Recognition of a DUF3718 domain-containing protein by a nanobody

The surface covered by the starting nanobody, on a DUF3718 domain-containing protein from Alteromonadaceae, consisted of helices and adjoining loops, with nonpolar side chains interspersed among charged groups and exposed backbone. All structures described here were predicted, and every outcome was computed from their interfaces rather than measured.

Target sequence: MLKIVKTSLVIATATLAFTGTAHANVEEALANICNIVTADDKGELRKKIRSVESDYRLKLHDYYSGISCNGQSLIRTAIENNAVEVGTLLVKKMPSKELQAPEKDGKTLQAWISENGHQSHAIASVLEGRL

Starting nanobody: EVQLQASGGGFVQPGGSLRLSCAASGANNIVYSSGWFRQAPGKEREFVSAIIDYYGTTHYYADSVKGRFTISRDNSKNTVYLQMNSLRAEDTATYYCAWFLLLGGRVYRVYWGQGTQVTVSS

Predicted starting complex, target first:
Amino acid sequence: MLKIVKTSLVIATATLAFTGTAHANVEEALANICNIVTADDKGELRKKIRSVESDYRLKLHDYYSGISCNGQSLIRTAIENNAVEVGTLLVKKMPSKELQAPEKDGKTLQAWISENGHQSHAIASVLEGRL
Amino acid sequence: EVQLQASGGGFVQPGGSLRLSCAASGANNIVYSSGWFRQAPGKEREFVSAIIDYYGTTHYYADSVKGRFTISRDNSKNTVYLQMNSLRAEDTATYYCAWFLLLGGRVYRVYWGQGTQVTVSS
């Protein structure tokens, strides 16, 4: 509650303060994650998560919802691409509360999995263990 | 780089309605927050409305526009809208859309549209 009210105030002051600010490197760092997930490259994903935390003080849950791979979240992308290694890593690193939250389309991961026939997917089994 | 194209401004009588649109290109797998700001001649740019959470469900409005303006977003078109109803002379301003990267409570980047003029007069 307090964070939501303060977020509105922070946006108003930050837009006045940050016009022309050179923070473009975080955009570049995050934009590449879709390719890493699609390739199922767990080692590169770990490296990226560590570098984003080191460089920008951002944990996975801070930017997970700020990335959309062809309209899909990172975990949905991993399921759709059968990227079991990165999908398992993502599910294990995300807080349980965030894994249960509705995503951009208003559906939880669990609801989306059921609706799209992914109930037997290895990543879905890992998700079940985190709920 | 994100590029913004704002449109929908115009001349309207008091009590009328306008709908502003702001289309973005170049977002490159990044989900941005979106908002509207306005600036009347001789005044500082002021906040109007924003969609700021990662899920796009939290909407904020300046007190002066609550109940009259509605912000919305179509993610399939990368477009944010401002529906302006019950317009008043004091709503006359240049309206600017902004797309901004808000992560972990901090703003990392802001992109501004060119602005679109709204004039409310008899």
């Amino acid at each position: 509650m307090l964070k939501i009210v303060k977020t509105s105030l922070v946006i108003a002051t930050a837009t006045l303060a940050f016009t022309g600010t050179a923070h473009a490197n975080v955009e570049e760092a995050l934009a590449n994650i879709c390719n890493i997930v699609t390739a199922d490259d767990k080692g590169e994903l770990r490296k990226k998560i560590r570098s984003v935390e080191s460089d920008y003080r951002l944990k996975l849950h801070d930017y997970y919802s700020g990335i959309s791979c062809n309209g899909q979240s990172l975990i949905r992308t991993a399921i759709e691409n059968n990227a079991v290694e990165v999908g398992t890593l993502l599910v294990k690193k995300m807080p349980s509360k965030e894994l249960q939250a509705p995503e951009k389309d208003g559906k939880t991961l669990q609801a989306w999995i059921s609706e799209n026939g992914h109930q037997s997917h290895a990543i879905a089994s890992v998700l079940e263990g985190r709920l | 780089e994100v590029q913004l194209q704002a449109s929908g401004g115009g001349f309207v009588q008091p009590g009328g309605s306008l709908r502003l649109s702001c289309a973005a290109s170049g977002a490159n797998n990044i989900v941005y927050s979106s908002g509207w700001f306005r600036q009347a001649p001789g005044k500082e740019r002021e906040f109007v409305s924003a969609i700021i959470d990662y899920y796009g469900t939290t909407h904020y409005y300046a007190d002066s526009v609550k109940g009259r303006f509605t912000i919305s977003r179509d993610n399939s078109k990368n477009t944010v809208y401002l529906q302006m109803n019950s317009l008043r002379a004091e709503d006359t301003a240049t309206y600017y859309c902004a797309w901004f990267l808000l992560l972990g409570g901090r703003v990392y980047r802001v992109y501004w549209g060119q602005g679109t003029q709204v004039t409310v007069s008899s």

Numbering is sequential along each chain, and residues belong to the binder unless marked as the target's. Initially, CDR1 paired with the backbone of target Gly66 and Ser68, Tyr32 and Tyr111 hydrogen-bonded to target Glu27, and Leu103 in CDR3 rested against target Leu58 and Tyr63. Each round mutated the baseline, the best design so far. Mutations came in groups, so explanations involving any single one are inferences.

1. Y32E+Y55D+F100K was computed to be highly unfavorable. The original aromatic residues had contacted target Glu27 (Tyr32), Pro102 and Glu103 (Tyr55), and Ile11 (Phe100). The variant could not be placed reliably, but acids beside glutamates and a charge beside isoleucine were plausible liabilities.

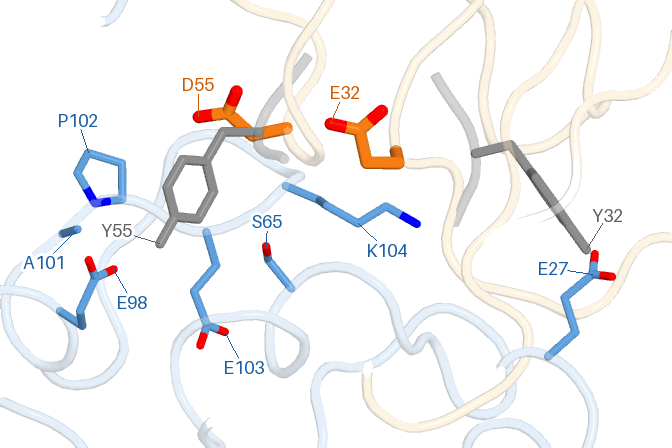
Y55D and Y32E on the earlier pose near target Glu27, Pro102 and Glu103, with old side chains gray, new ones orange and target residues blue. Dashes in these pictures mark polar contacts in a single prediction; the text follows the consensus of the predictions, so the two can differ.

2. With Y32D+L102V+Y111S, predicted affinity decreased sharply. Both tyrosine hydrogen bonds to target Glu27 disappeared, and Asp32 brought a probably repulsive charge close to it as the binder shifted. Position 102 made no consistent contact with either side chain.

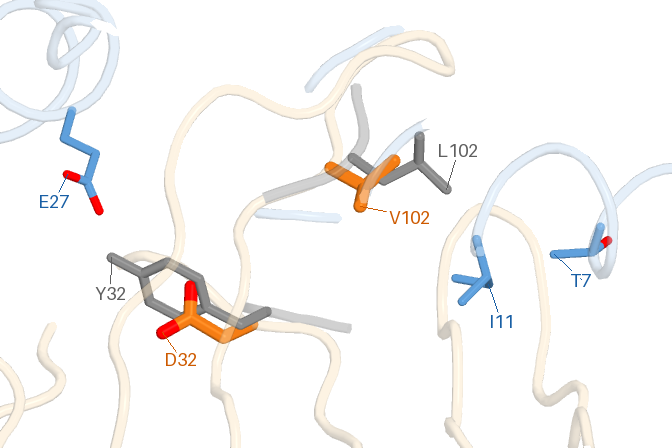
Y32D and L102V with target Thr7, Ile11 and Glu27.

3. I30L+Y55K+F100W improved the modelled interface and became the baseline. In a shifted pose, Lys55 in CDR2 replaced the tyrosine's packing with a salt bridge to target Glu98 and a hydrogen bond to the backbone of target His61, a likely source of the gain. Leu30 lay against target Glu27 and Leu30, while Trp100 only grazed target Val10. Gly104 also gained a backbone hydrogen bond with target Asp62.

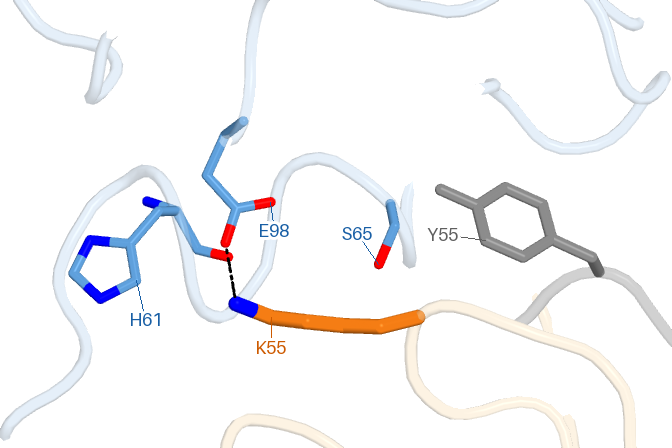
Y55K with target His61, Ser65 and Glu98, the old binder overlaid on the new pose.

4. N28G+G56N+L103R was far inferior by the score. No dependable pose emerged. Asn28 and Gly56 had made little or no contact, whereas Leu103 had nestled among target Val26, Leu58 and Tyr63, a hydrophobic patch presumably ill suited to charged arginine.

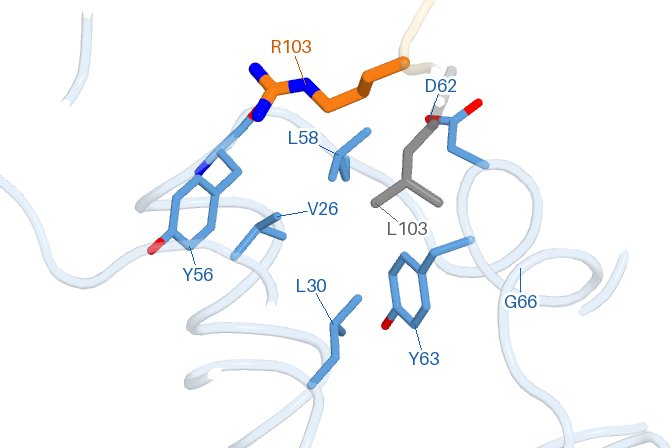
L103R overlaid on the earlier pose, near target Val26, Leu58 and Tyr63.

5. Y32K+K55N+R109V decreased predicted affinity. Lys32 formed a salt bridge with target Glu27, but Val109 gave up the arginine's bridge to that residue and touched target Ala24 instead. Asn55 lost the links to target His61 and Glu98. The new ion pair apparently did not repay these losses.

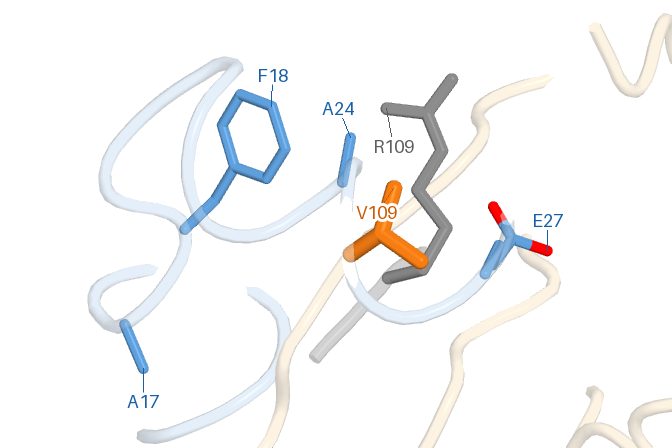
R109V with target Ala24 and Glu27.

6. N28G+V107I+Y108M was computed to be favorable and was carried forward. Ile107 settled against target Thr13, which the smaller valine had only brushed. Met108 kept the contact with target Val26 but not Leu58, and position 28 stayed unengaged. Closer packing at 107 may have helped, as may a new hydrogen bond from Arg106 to the backbone of target Tyr56.

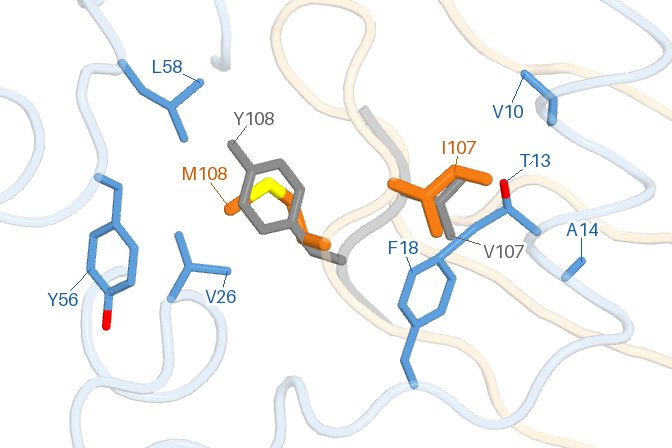
Y108M and V107I with target Thr13, Val26 and Leu58.

7. Under Y32L+G104A+V110F, the modelled interface deteriorated greatly. Leu32 could not hydrogen-bond to target Glu27, and Ala104 touched target Asp62 without the glycine's backbone bond. The binder moved and Phe110 reached target Ala14 and Ala17, but added nonpolar contact seemed a poor exchange for those bonds.

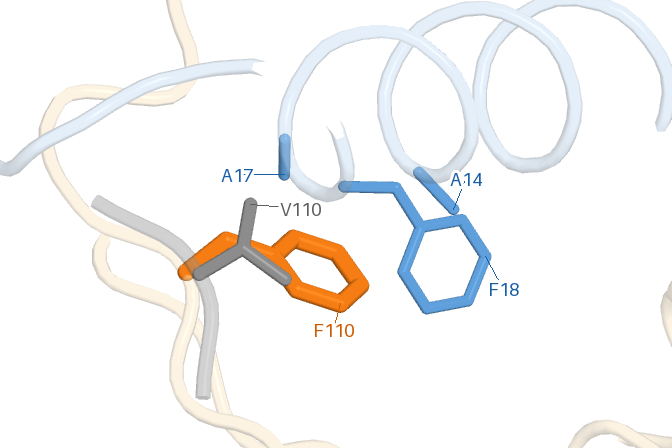
V110F with target Ala14, Ala17 and Phe18.

8. G56I+T57I+R109S was superior by the score and became the baseline. Ile57 packed against target Lys104, which threonine had scarcely reached, while Ile56 made no lasting contact. Ser109 hydrogen-bonded to target Glu27 in place of the arginine's salt bridge, suggesting that charge was dispensable there. An adjusted pose brought Val31 onto target Ile67 and framework Phe47 onto target Leu9, and the Lys55 backbone bonded to target Ser65.

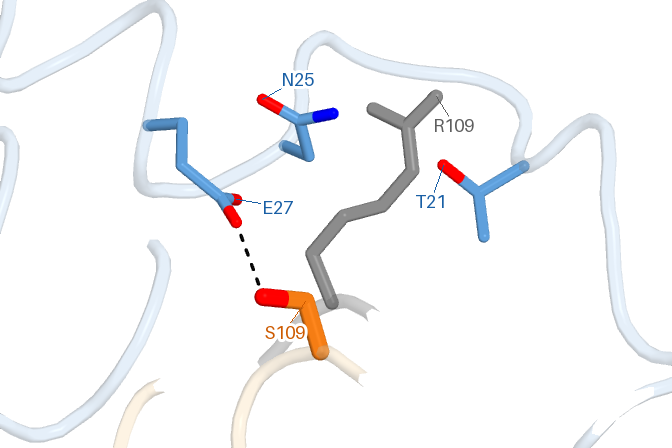
R109S with target Thr21, Asn25 and Glu27.

9. Y32K+D53S+G104R caused a large decrease in predicted affinity. Lys32 again paired with target Glu27, but Ser53 lost the aspartate's salt bridge to target Lys104, and Ile57 left that lysine too. Arg104 traded the backbone bond with target Asp62 for packing and a bond to the backbone of target Arg57. Releasing target Lys104 probably contributed.

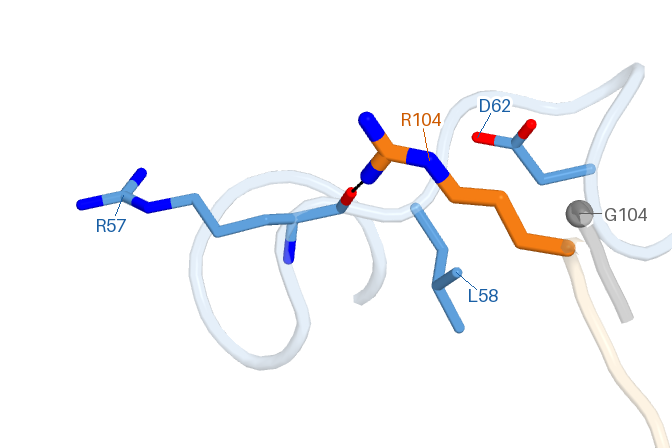
G104R with target Arg57, Leu58 and Asp62.

10. T58R+L102I+V110E left predicted affinity essentially unchanged, and the baseline was retained. Positions 58 and 102 had no stable contact before or after, which may explain their tolerance. Glu110 gained contact with target Thr15, while Trp112 lost target Leu16.

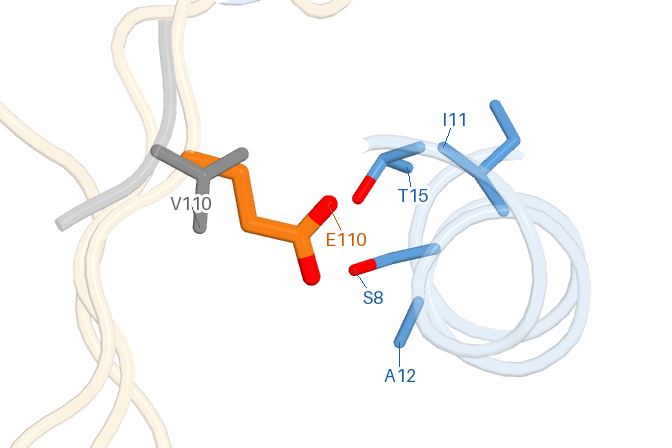
V110E with target Ile11, Ala12 and Thr15.

11. N29T+K55R+I57V was about equal by the score and was not adopted. Thr29 preserved the packing against target Cys34 and the backbone bond with target Ser68, and Arg55 kept the salt bridge to target Glu98. These conservative exchanges appeared to maintain the essential chemistry, although Val57 only skimmed target Lys104.

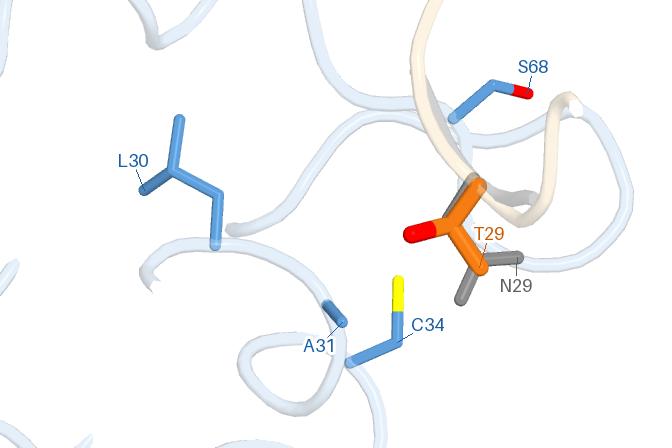
N29T with target Cys34 and Ser68.

12. D53S+Y54H+L101E was computed to be strongly unfavorable. Ser53 again forfeited the salt bridge to target Lys104, and Glu101 put a negative charge beside target Glu27, where leucine had packed. In the displaced pose, His54 exchanged contact with target Met1 for a backbone hydrogen bond to target Lys104. Lost attraction and added repulsion probably acted together.

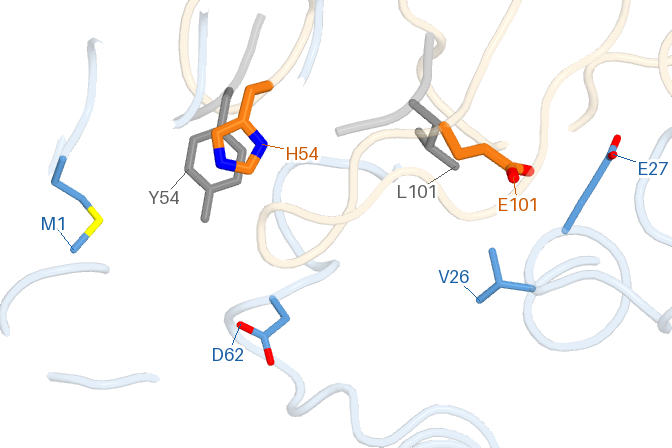
Y54H and L101E with target Met1 and Glu27.

13. With L103V+I107L+Y111D, the modelled interface deteriorated. The shorter Val103 retained target Leu58 and Tyr63 but lost target Val26, and Asp111 lacked the tyrosine's hydrogen bond to target Glu27. Fresh contacts in the altered pose, including Leu107 against target Thr13, seemingly could not compensate.

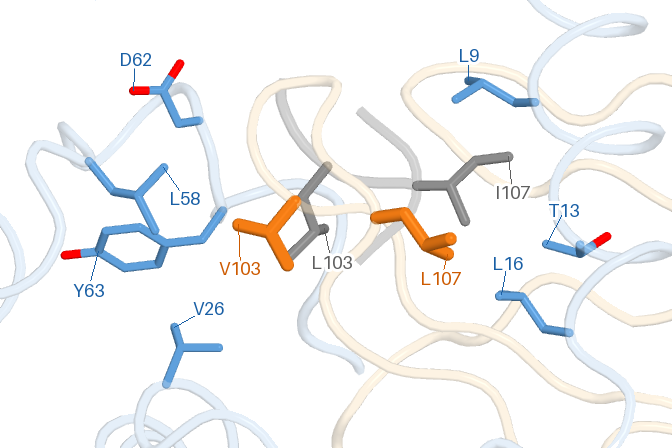
L103V and I107L with target Thr13, Val26, Leu58 and Tyr63.

14. Y54D+L103H+G105P was inferior by the score. His103, like valine, missed target Val26, suggesting that leucine's shape fitted this patch better. Asp54 left target Met1 and bonded through its backbone to target Lys104, while Pro105 hardly touched target Leu9. The binder shifted, undoing contacts made by Phe47, Lys55 and Ile57.

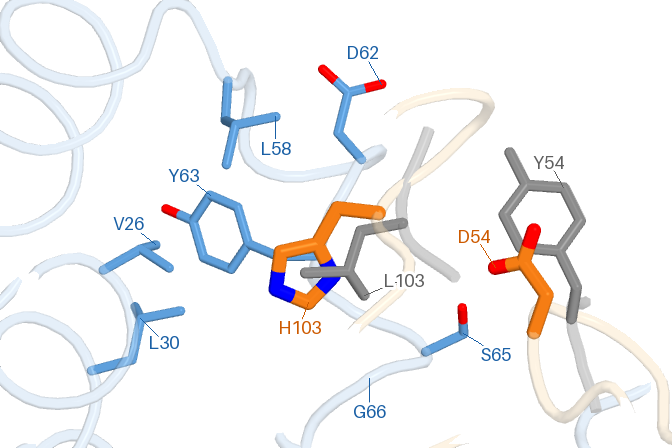
L103H and Y54D with target Val26, Leu58, Tyr63 and Ser65.

15. After Y32A+Y54K+K55R, predicted affinity decreased. Arg55 maintained the bridge to target Glu98, and Lys54 swapped target Met1 for a backbone bond to target Lys104. Ala32 lost the hydrogen bond to target Glu27, as did Tyr111 in the changed pose, a likely cause of the decline.

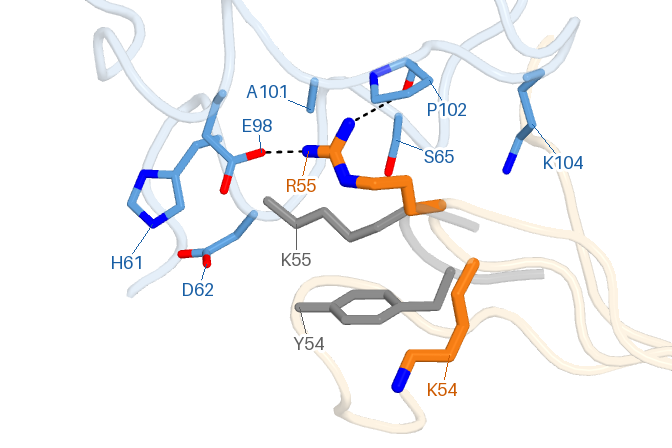
K55R and Y54K with target Ser65, Glu98 and Lys104.

16. L30Y+Y32L+I52K was computed to be very unfavorable. Tyr30 bonded to the backbone of target Glu27, but Leu32 lost its predecessor's bond to that residue, and Lys52 abandoned the isoleucine's hydrophobic contact with target Val5. Packing by Val31, Phe47 and Ile57 also lapsed as the binder moved, probably compounding the loss.

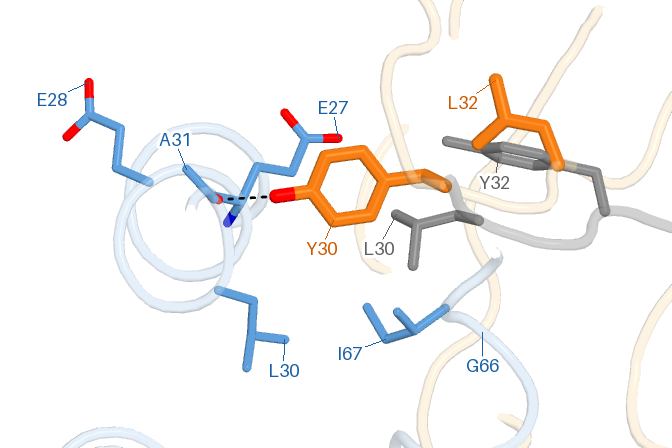
L30Y and Y32L with target Glu27, Leu30 and Ile67.

The best design was the baseline from round 8, which carried N28G+I30L+Y55K+G56I+T57I+F100W+V107I+Y108M+R109S. It was far superior to the start by the score, and its interface was predicted with confidence.

Final nanobody: EVQLQASGGGFVQPGGSLRLSCAASGAGNLVYSSGWFRQAPGKEREFVSAIIDYKIITHYYADSVKGRFTISRDNSKNTVYLQMNSLRAEDTATYYCAWWLLLGGRIMSVYWGQGTQVTVSS

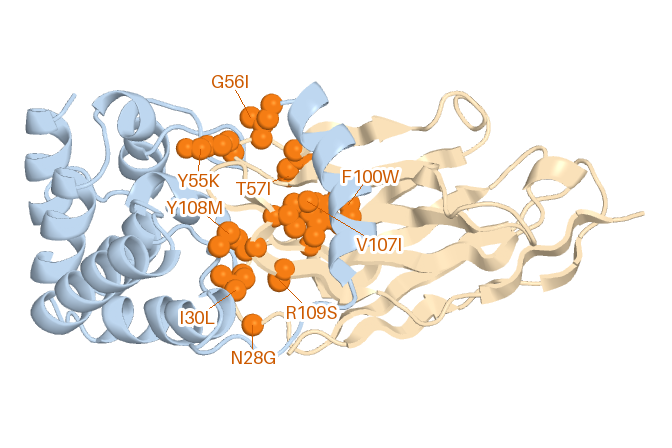
The final complex, with the target pale blue, the binder pale orange and the mutated side chains as orange spheres.

The predictions favored hydrogen-bond donors around target Glu27, supplied by Tyr32, Ser109 and Tyr111. They also favored complementary charges in CDR2: aspartate at 53 for target Lys104, with Ile57 packed against that lysine, and lysine or arginine at 55 for target Glu98. Nonpolar surfaces were best matched by Leu103 across target Val26, Leu58 and Tyr63, Met108 on target Val26, Ile52 on target Val5, and Phe47 and Trp100 on target Leu9. Backbone bonds from positions 29, 31 and Gly104 held the target's Ser68, Gly66 and Asp62.

The predictions disfavored acids at 32, 101 and 111, the positions facing target Glu27, and positive charges at the hydrophobic positions 52 and 103. Every round that replaced Tyr32, Asp53, Tyr54, Leu103, Gly104 or Tyr111 was computed to be unfavorable, so although none was tested alone, the models favored keeping them all.